# Side-chain swaps in a minibinder against an archaeal RelE/StbE mRNA interferase

A glutamate on one helix of the archaeal mRNA interferase RelE/StbE marks the site studied here, with further acids on one side and hydrophobic residues leading to a β-strand on the other. The binder was a helical protein of 91 residues. All structures and binding changes were computed from predicted interfaces, and none was measured.

Target sequence: MSYSLFISSECKKEIKKLTRKNVQLENILEKKIKDILENPTRFKPLRNELAGHYRVHIMTSFVLIFTVDLEERTVSLVHFSHHDDAYKR

Starting binder: MAFLRYFFRLFKRFKKKIKNLSKKERKKVLKELINEAKEEYAFHYRMLIRLYNRSDDPEQKKQLAKQIIQAYRDFKEVMKEIEKALREVEQ

Predicted starting complex, target first:
Amino acid sequence: MSYSLFISSECKKEIKKLTRKNVQLENILEKKIKDILENPTRFKPLRNELAGHYRVHIMTSFVLIFTVDLEERTVSLVHFSHHDDAYKR
Amino acid sequence: MAFLRYFFRLFKRFKKKIKNLSKKERKKVLKELINEAKEEYAFHYRMLIRLYNRSDDPEQKKQLAKQIIQAYRDFKEVMKEIEKALREVEQ
Repeated sequence: MSYSLFISSECKKEIKKLTRKNVQLENILEKKIKDILENPTRFKPLRNELAGHYRVHIMTSFVLIFTVDLEERTVSLVHFSHHDDAYKR
Repeated sequence: MAFLRYFFRLFKRFKKKIKNLSKKERKKVLKELINEAKEEYAFHYRMLIRLYNRSDDPEQKKQLAKQIIQAYRDFKEVMKEIEKALREVEQ
């Protein structure tokens, strides 16, 4: 059973910026989002101050962070950044 | 539904903020909000369409199709509310 997608405004801006001239990244990101929506809970959640958040790598250089609302069956994309910037917030 | 919740929260925040502005500034803020809503919808719609086209799972396609339809309805409702607010300022 598939999940609904929400993307925060900040994450939309990050995706637009990072994929603007990178069709390969855009395609790989979209394939990963599709997989997340099919079964988001197969991914490991983060711990401590980021509890409830999930982290996945996109290619070797990028990180996507999302949350899952099991009750509303919604995946929320929160942050998309280059690996070196992932913990800046 | 997700698009609508986000945008109504944003709209309510701007409504409170503009109560103390001049008529000219209120119009400017509302017009900027219209453009922002259009850009947010365009991005959301494009993402949903691309995910729909990538999916081989009939249940996922059905859910994405529901989201595409609902996103349009949500966008139209948001635009209606902002445009109503803009007309009230112009009176």

Each trial altered the best design so far, termed the parent. Swaps always refer to binder residues.

## Trial 1: R50→N

R50, on binder helix 2, formed salt bridges with target E26 and E30. All told, the R50→N variant was predicted to bind more weakly. No reliable pose emerged, but the short, neutral asparagine presumably could not replace those charge pairs.

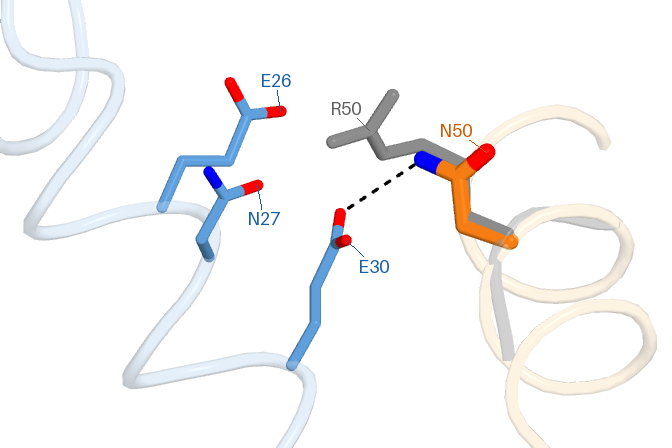
R50→N near target E26, N27 and E30, with the old side chain gray, the new one orange and target residues blue. Throughout, dashed lines are the polar contacts of just the one model drawn; the text follows the consensus of the predictions, so the two can differ.

## Trial 2: R54→E

R54, further along helix 2, hydrogen-bonded to target N27 and paired with E30. The model suggested that R54→E left affinity far lower than before. The complex could not be placed with confidence; an acid facing target E30 would probably turn attraction into repulsion.

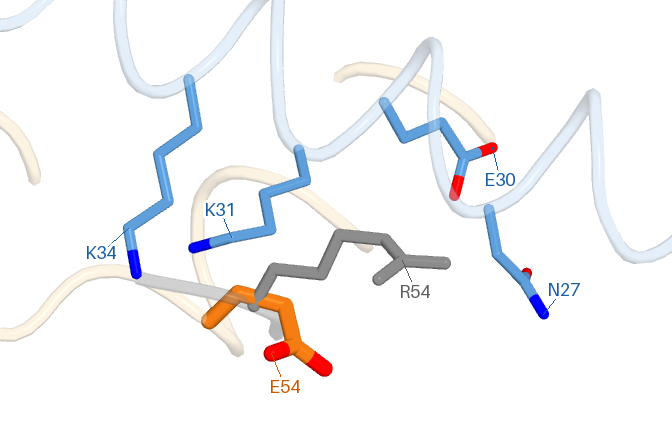
R54→E beside target N27, E30, K31 and K34.

## Trial 3: H44→Q

H44, on helix 2, only grazed target L5 and K12. The H44→Q variant was predicted to bind less avidly than the parent. Its pose was uncertain, and the histidine's faint contacts did not explain the loss.

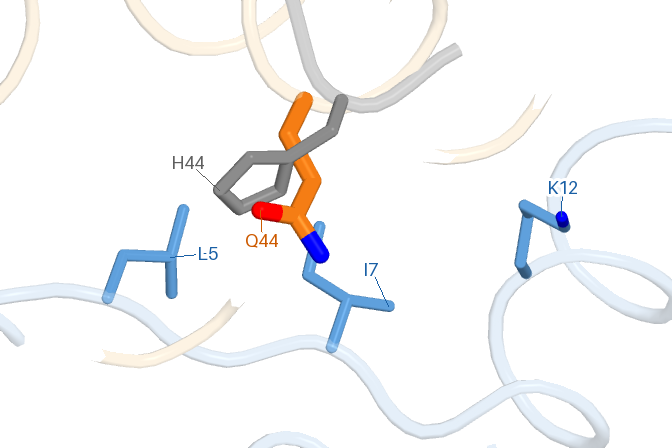
H44→Q with target L5, I7 and K12.

## Trial 4: Q63→N

Q63, on helix 3, lay against target S2 and hydrogen-bonded to S4. Carrying Q63→N, the binder was improved in predicted binding and became the parent. N63 stayed against S2 but bonded to the target's Y3 backbone instead, suggesting that the shorter amide suited the start of the strand. Elsewhere, binder D57 no longer lay near the like-charged target E38, while L51 and Q60 each lost a contact.

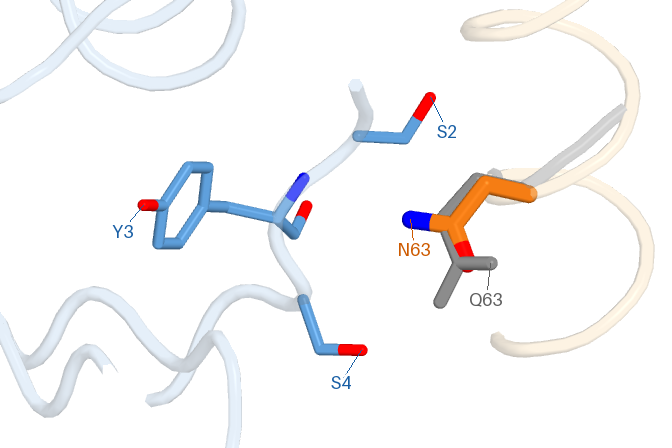
Q63→N alongside target S2, Y3 and S4.

## Trial 5: H44→L

H44, still at the fringe of target L5 and K12, was next replaced by leucine. The H44→L variant lost much of its predicted affinity and gave no dependable pose. Since polar and hydrophobic replacements both fared worse, the flat ring itself may have mattered, although its contacts did not show why.

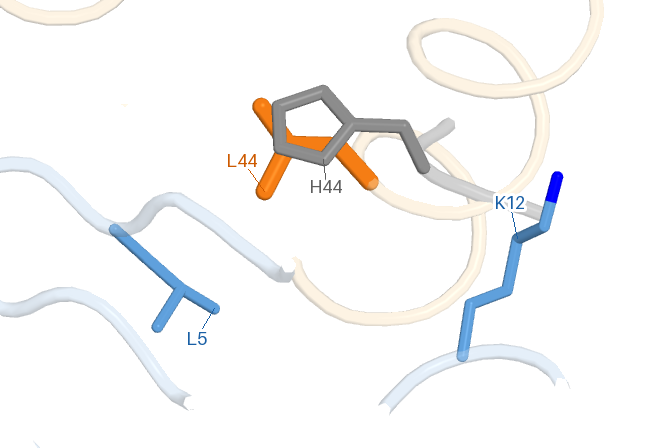
H44→L near target L5 and K12.

## Trial 6: F43→I

F43, on helix 2, rested on target K12, I15 and K16. What F43→I did, in the model, was leave binding essentially as it was, so the parent stood. Isoleucine lost I15 but still met both lysines, whose long carbon chains offer nonpolar surface. New contacts, including a salt bridge from binder E39 to target K16, may have compensated.

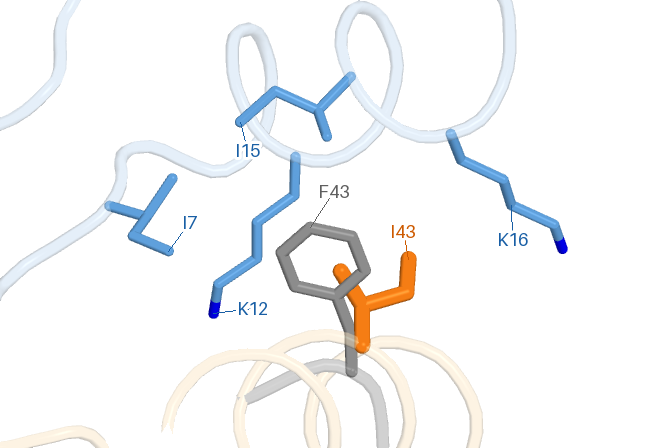
F43→I among target I7, K12, I15 and K16.

## Trial 7: S55→D

S55, in the loop after helix 2, lightly brushed target K34. All told, the S55→D variant was predicted to bind more weakly. The aspartate lay against K34 but also approached target E38, and that repulsion plausibly outweighed the added contacts.

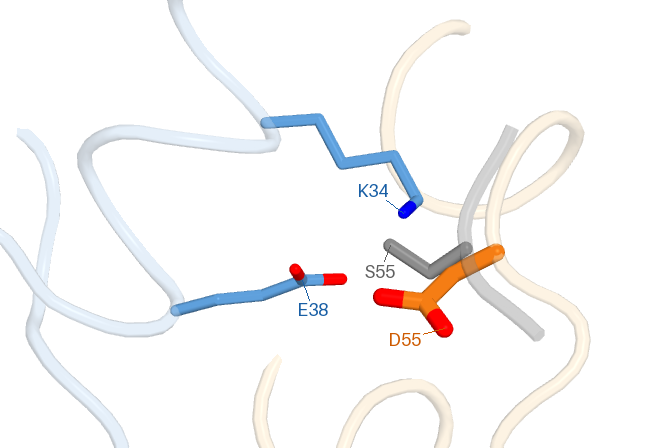
S55→D with target K34 and E38.

## Trial 8: F43→W

F43, covering target K12, I15 and K16, was enlarged to tryptophan. The model suggested that F43→W left affinity about where it was, and phenylalanine was retained. W43 kept those partners and reached target I7, which binder M47 relinquished. The patch apparently accepted hydrophobic side chains of varied size without rewarding bulk.

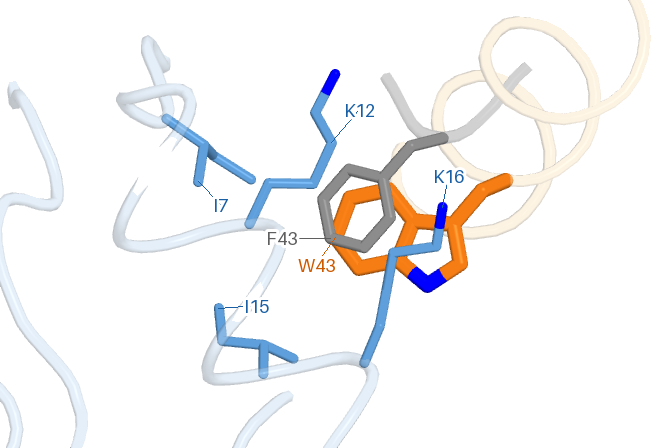
F43→W among target I7, K12, I15 and K16.

## Trial 9: F43→R and R54→Y

F43 lay on target K12, I15 and K16, while R54 engaged N27 and E30. The double variant was expected to bind far less avidly than the parent, and its pose was unresolved. Arginine would bring positive charge to two target lysines, and tyrosine could not form the salt bridge to E30. Either swap, or both, could have been responsible.

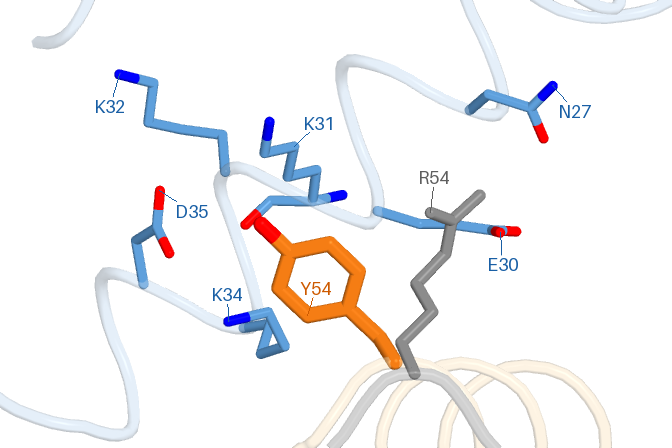
R54→Y near target N27, E30, K31, K32, K34 and D35, with the variant laid onto the earlier design's pose.

## Trial 10: L10→R

L10, on helix 1, had no persistent contact with the target. Carrying L10→R, the binder showed improved computed binding and became the parent. R10 made no stable contact in this prediction either, so the gain lacked a direct explanation. Longer-range attraction to the target's acids was one possibility.

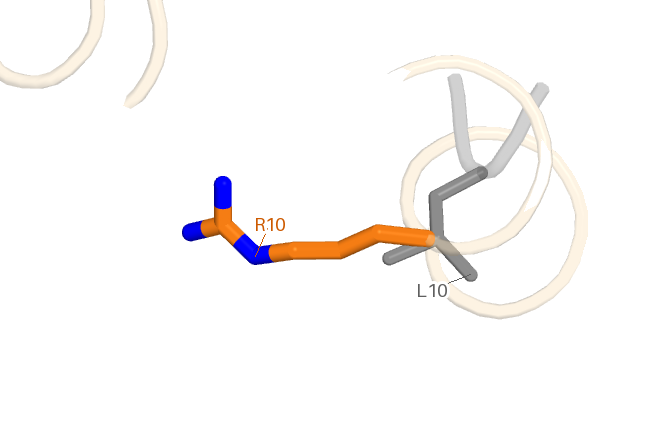
L10→R, with no target residue close enough to be drawn.

## Trial 11: R50→E

In the current parent, R50 hydrogen-bonded to target N27 and formed a salt bridge with E30. The R50→E variant suffered a large loss of predicted affinity. E50 still lay against E30, now like charge against like. Together with the milder loss on asparagine, this implied a need for positive charge here.

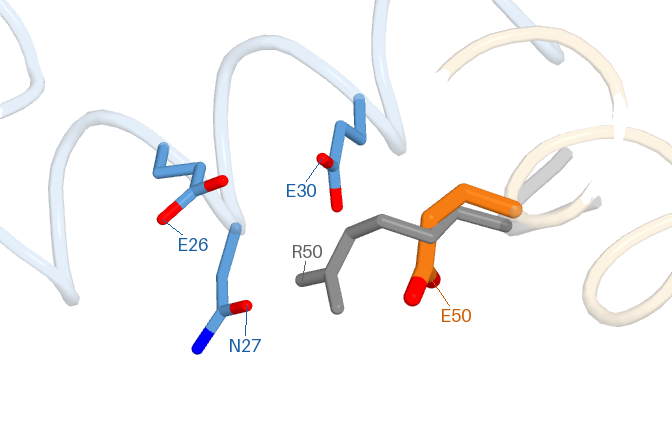
R50→E facing target E26, N27 and E30.

## Trial 12: R46→K

R46, on helix 2, formed salt bridges with target E26 and E30. The modelled effect of R46→K was to leave binding much as it was, and the swap was not kept. Lysine only skimmed E26, but binder R50 picked up a bridge to that acid while giving up target N27, perhaps offsetting the loss.

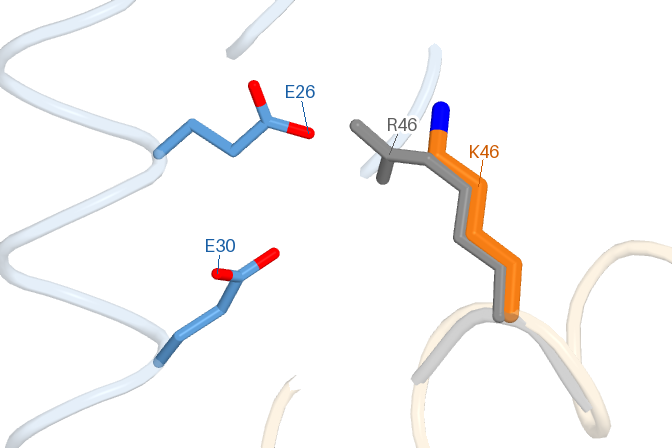
R46→K facing target E26 and E30.

## Trial 13: Q67→F

Q67, on helix 3, lay against target S4 and hydrogen-bonded to the backbone of Y3 and L5. All told, the Q67→F variant was predicted to bind far more weakly. No trustworthy pose was obtained. A phenyl ring cannot form such bonds and probably left the strand edge without a partner.

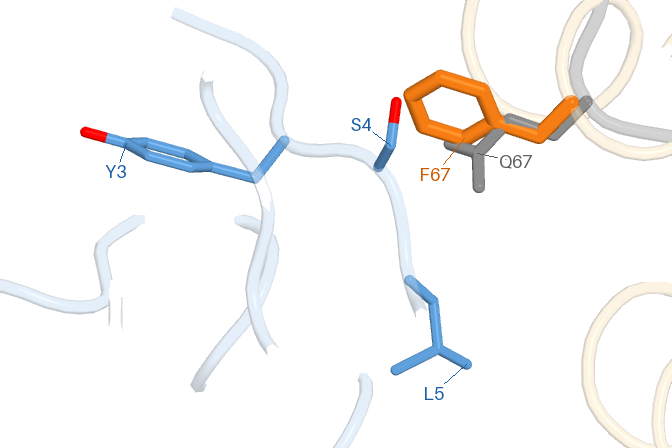
Q67→F beside target Y3, S4 and L5, with the variant laid onto the earlier design's pose.

## Trial 14: M47→Y

M47, on helix 2, nestled against target I7, E30 and I33. The model suggested that M47→Y left affinity much lower than before, with the binder's placement uncertain. A rigid, hydroxyl-bearing ring was probably too large for a space that flexible methionine could follow.

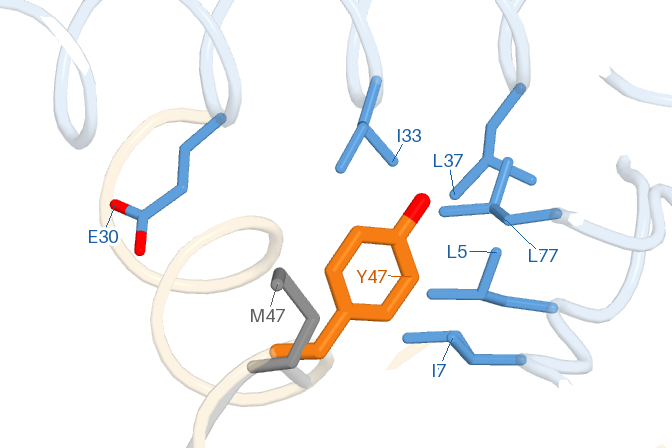
M47→Y near target L5, I7, E30, I33, L37 and L77, with the variant laid onto the earlier design's pose.

## Trial 15: E40→D

E40, on helix 2, hydrogen-bonded to target S9 and met K12 through both a backbone hydrogen bond and a salt bridge. The E40→D variant was predicted to bind more avidly and became the parent. D40 kept both hydrogen bonds and packed against K12 without the salt bridge, while binder F3 gained contact with target F6. The shorter acid may have allowed a closer fit.

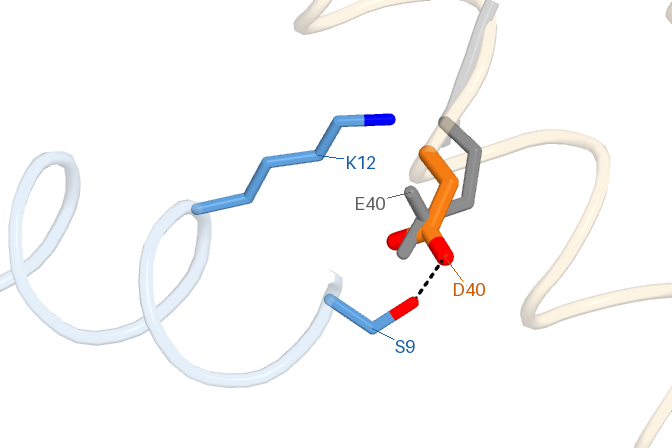
E40→D with target S9 and K12.

## Trial 16: Q67→I

Q67, still bonded to the backbone of target Y3 and L5, was changed to isoleucine. Carrying Q67→I, the binder was severely impaired in predicted binding and had no convincing pose. Two differently shaped hydrophobic residues had now fared alike, pointing to the lost amide hydrogen bonds as the likely cause.

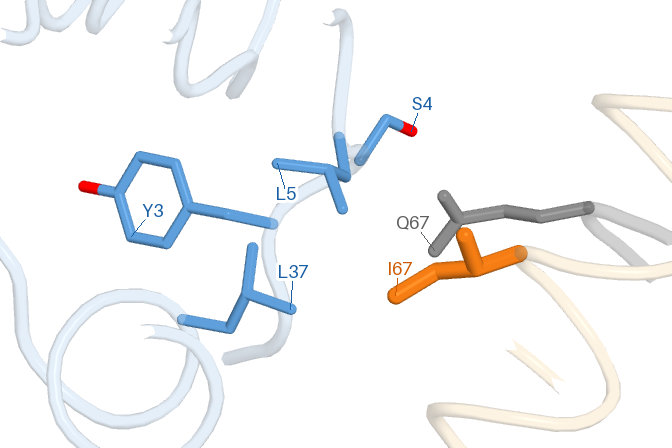
Q67→I beside target Y3, S4, L5 and L37.

## Trial 17: Q60→F and E77→K

On helix 3, Q60 made only glancing contact with target K34, L37 and E38, and E77 had no lasting partner on the target. The double variant gained predicted affinity and became the parent. F60 packed against all three residues and S2, whereas K77 remained unengaged. Binder N63 moved its hydrogen bond from target Y3 to S2. The ring's packing was a plausible cause, but neither swap was tested alone.

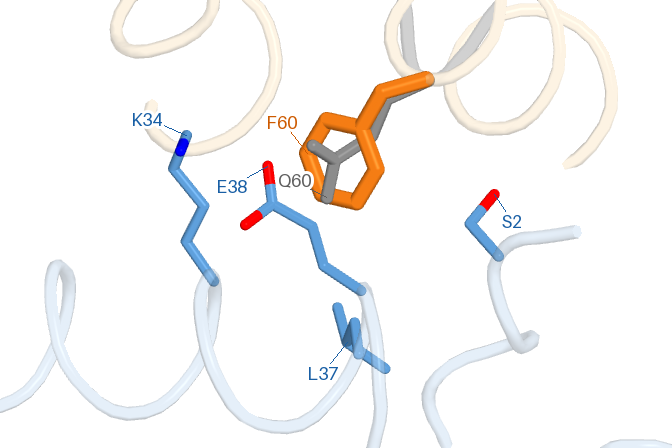
Q60→F against target S2, K34, L37 and E38.

## Trial 18: K28→R

K28, on helix 2, made no consistent contact with the target. What K28→R did was leave computed binding about as it was, and lysine was retained. R28 was equally unengaged, as might be expected of a charge-conserving swap outside the interface. A salt bridge from binder R10 to target E10, present in this parent, disappeared without evident cost.

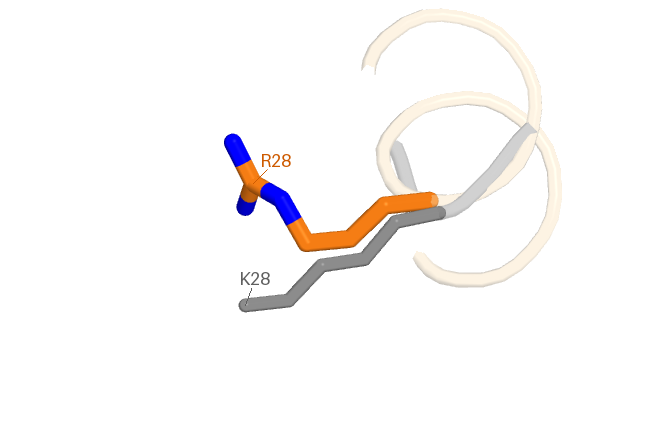
K28→R, with no target residue close enough to be drawn.

## The final design

The best design came from trial 17 and carried L10→R, E40→D, Q60→F, Q63→N and E77→K. It was predicted to bind far better than the starting binder, through a confidently modelled interface.

Final binder: MAFLRYFFRRFKRFKKKIKNLSKKERKKVLKELINEAKEDYAFHYRMLIRLYNRSDDPEFKKNLAKQIIQAYRDFKKVMKEIEKALREVEQ

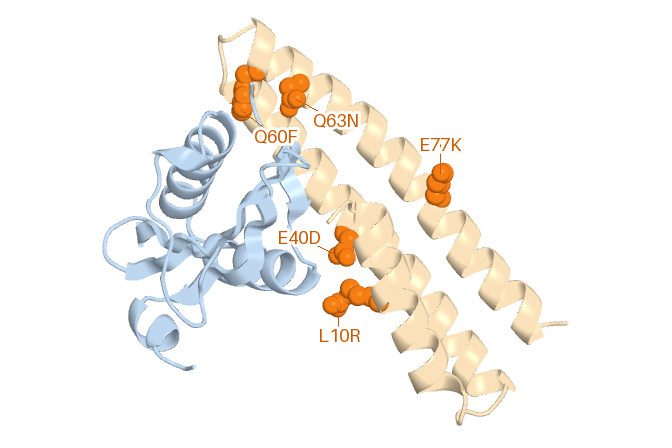
The final complex, with the target pale blue, the binder pale orange and side chains that differ from the start shown as orange spheres.

## What the predictions favored

The predictions favored positive charge facing target E26, N27 and E30, supplied by arginines at binder positions 50 and 54, with either arginine or lysine at 46. Beside this cluster, they preferred flexible M47 against target I33, kept H44 near target L5, and accepted isoleucine, phenylalanine or tryptophan at 43 over the target's lysine chains.

Along the target's first strand, the models favored amides, with Q67 bonding to the backbone and the shorter asparagine at 63. They also preferred aspartate at 40, by target S9 and K12, and arginine at 10, whose bridge to target E10 was intermittent. Phenylalanine at 60 covered target L37 and its neighbors, although its predicted benefit was seen only alongside K77.

The changes to avoid, by these predictions, were acids at binder positions 50, 54 or 55, near target E30 or E38, loss of charge at 50, tyrosine at 47, glutamine or leucine at 44, and hydrophobic residues at 67.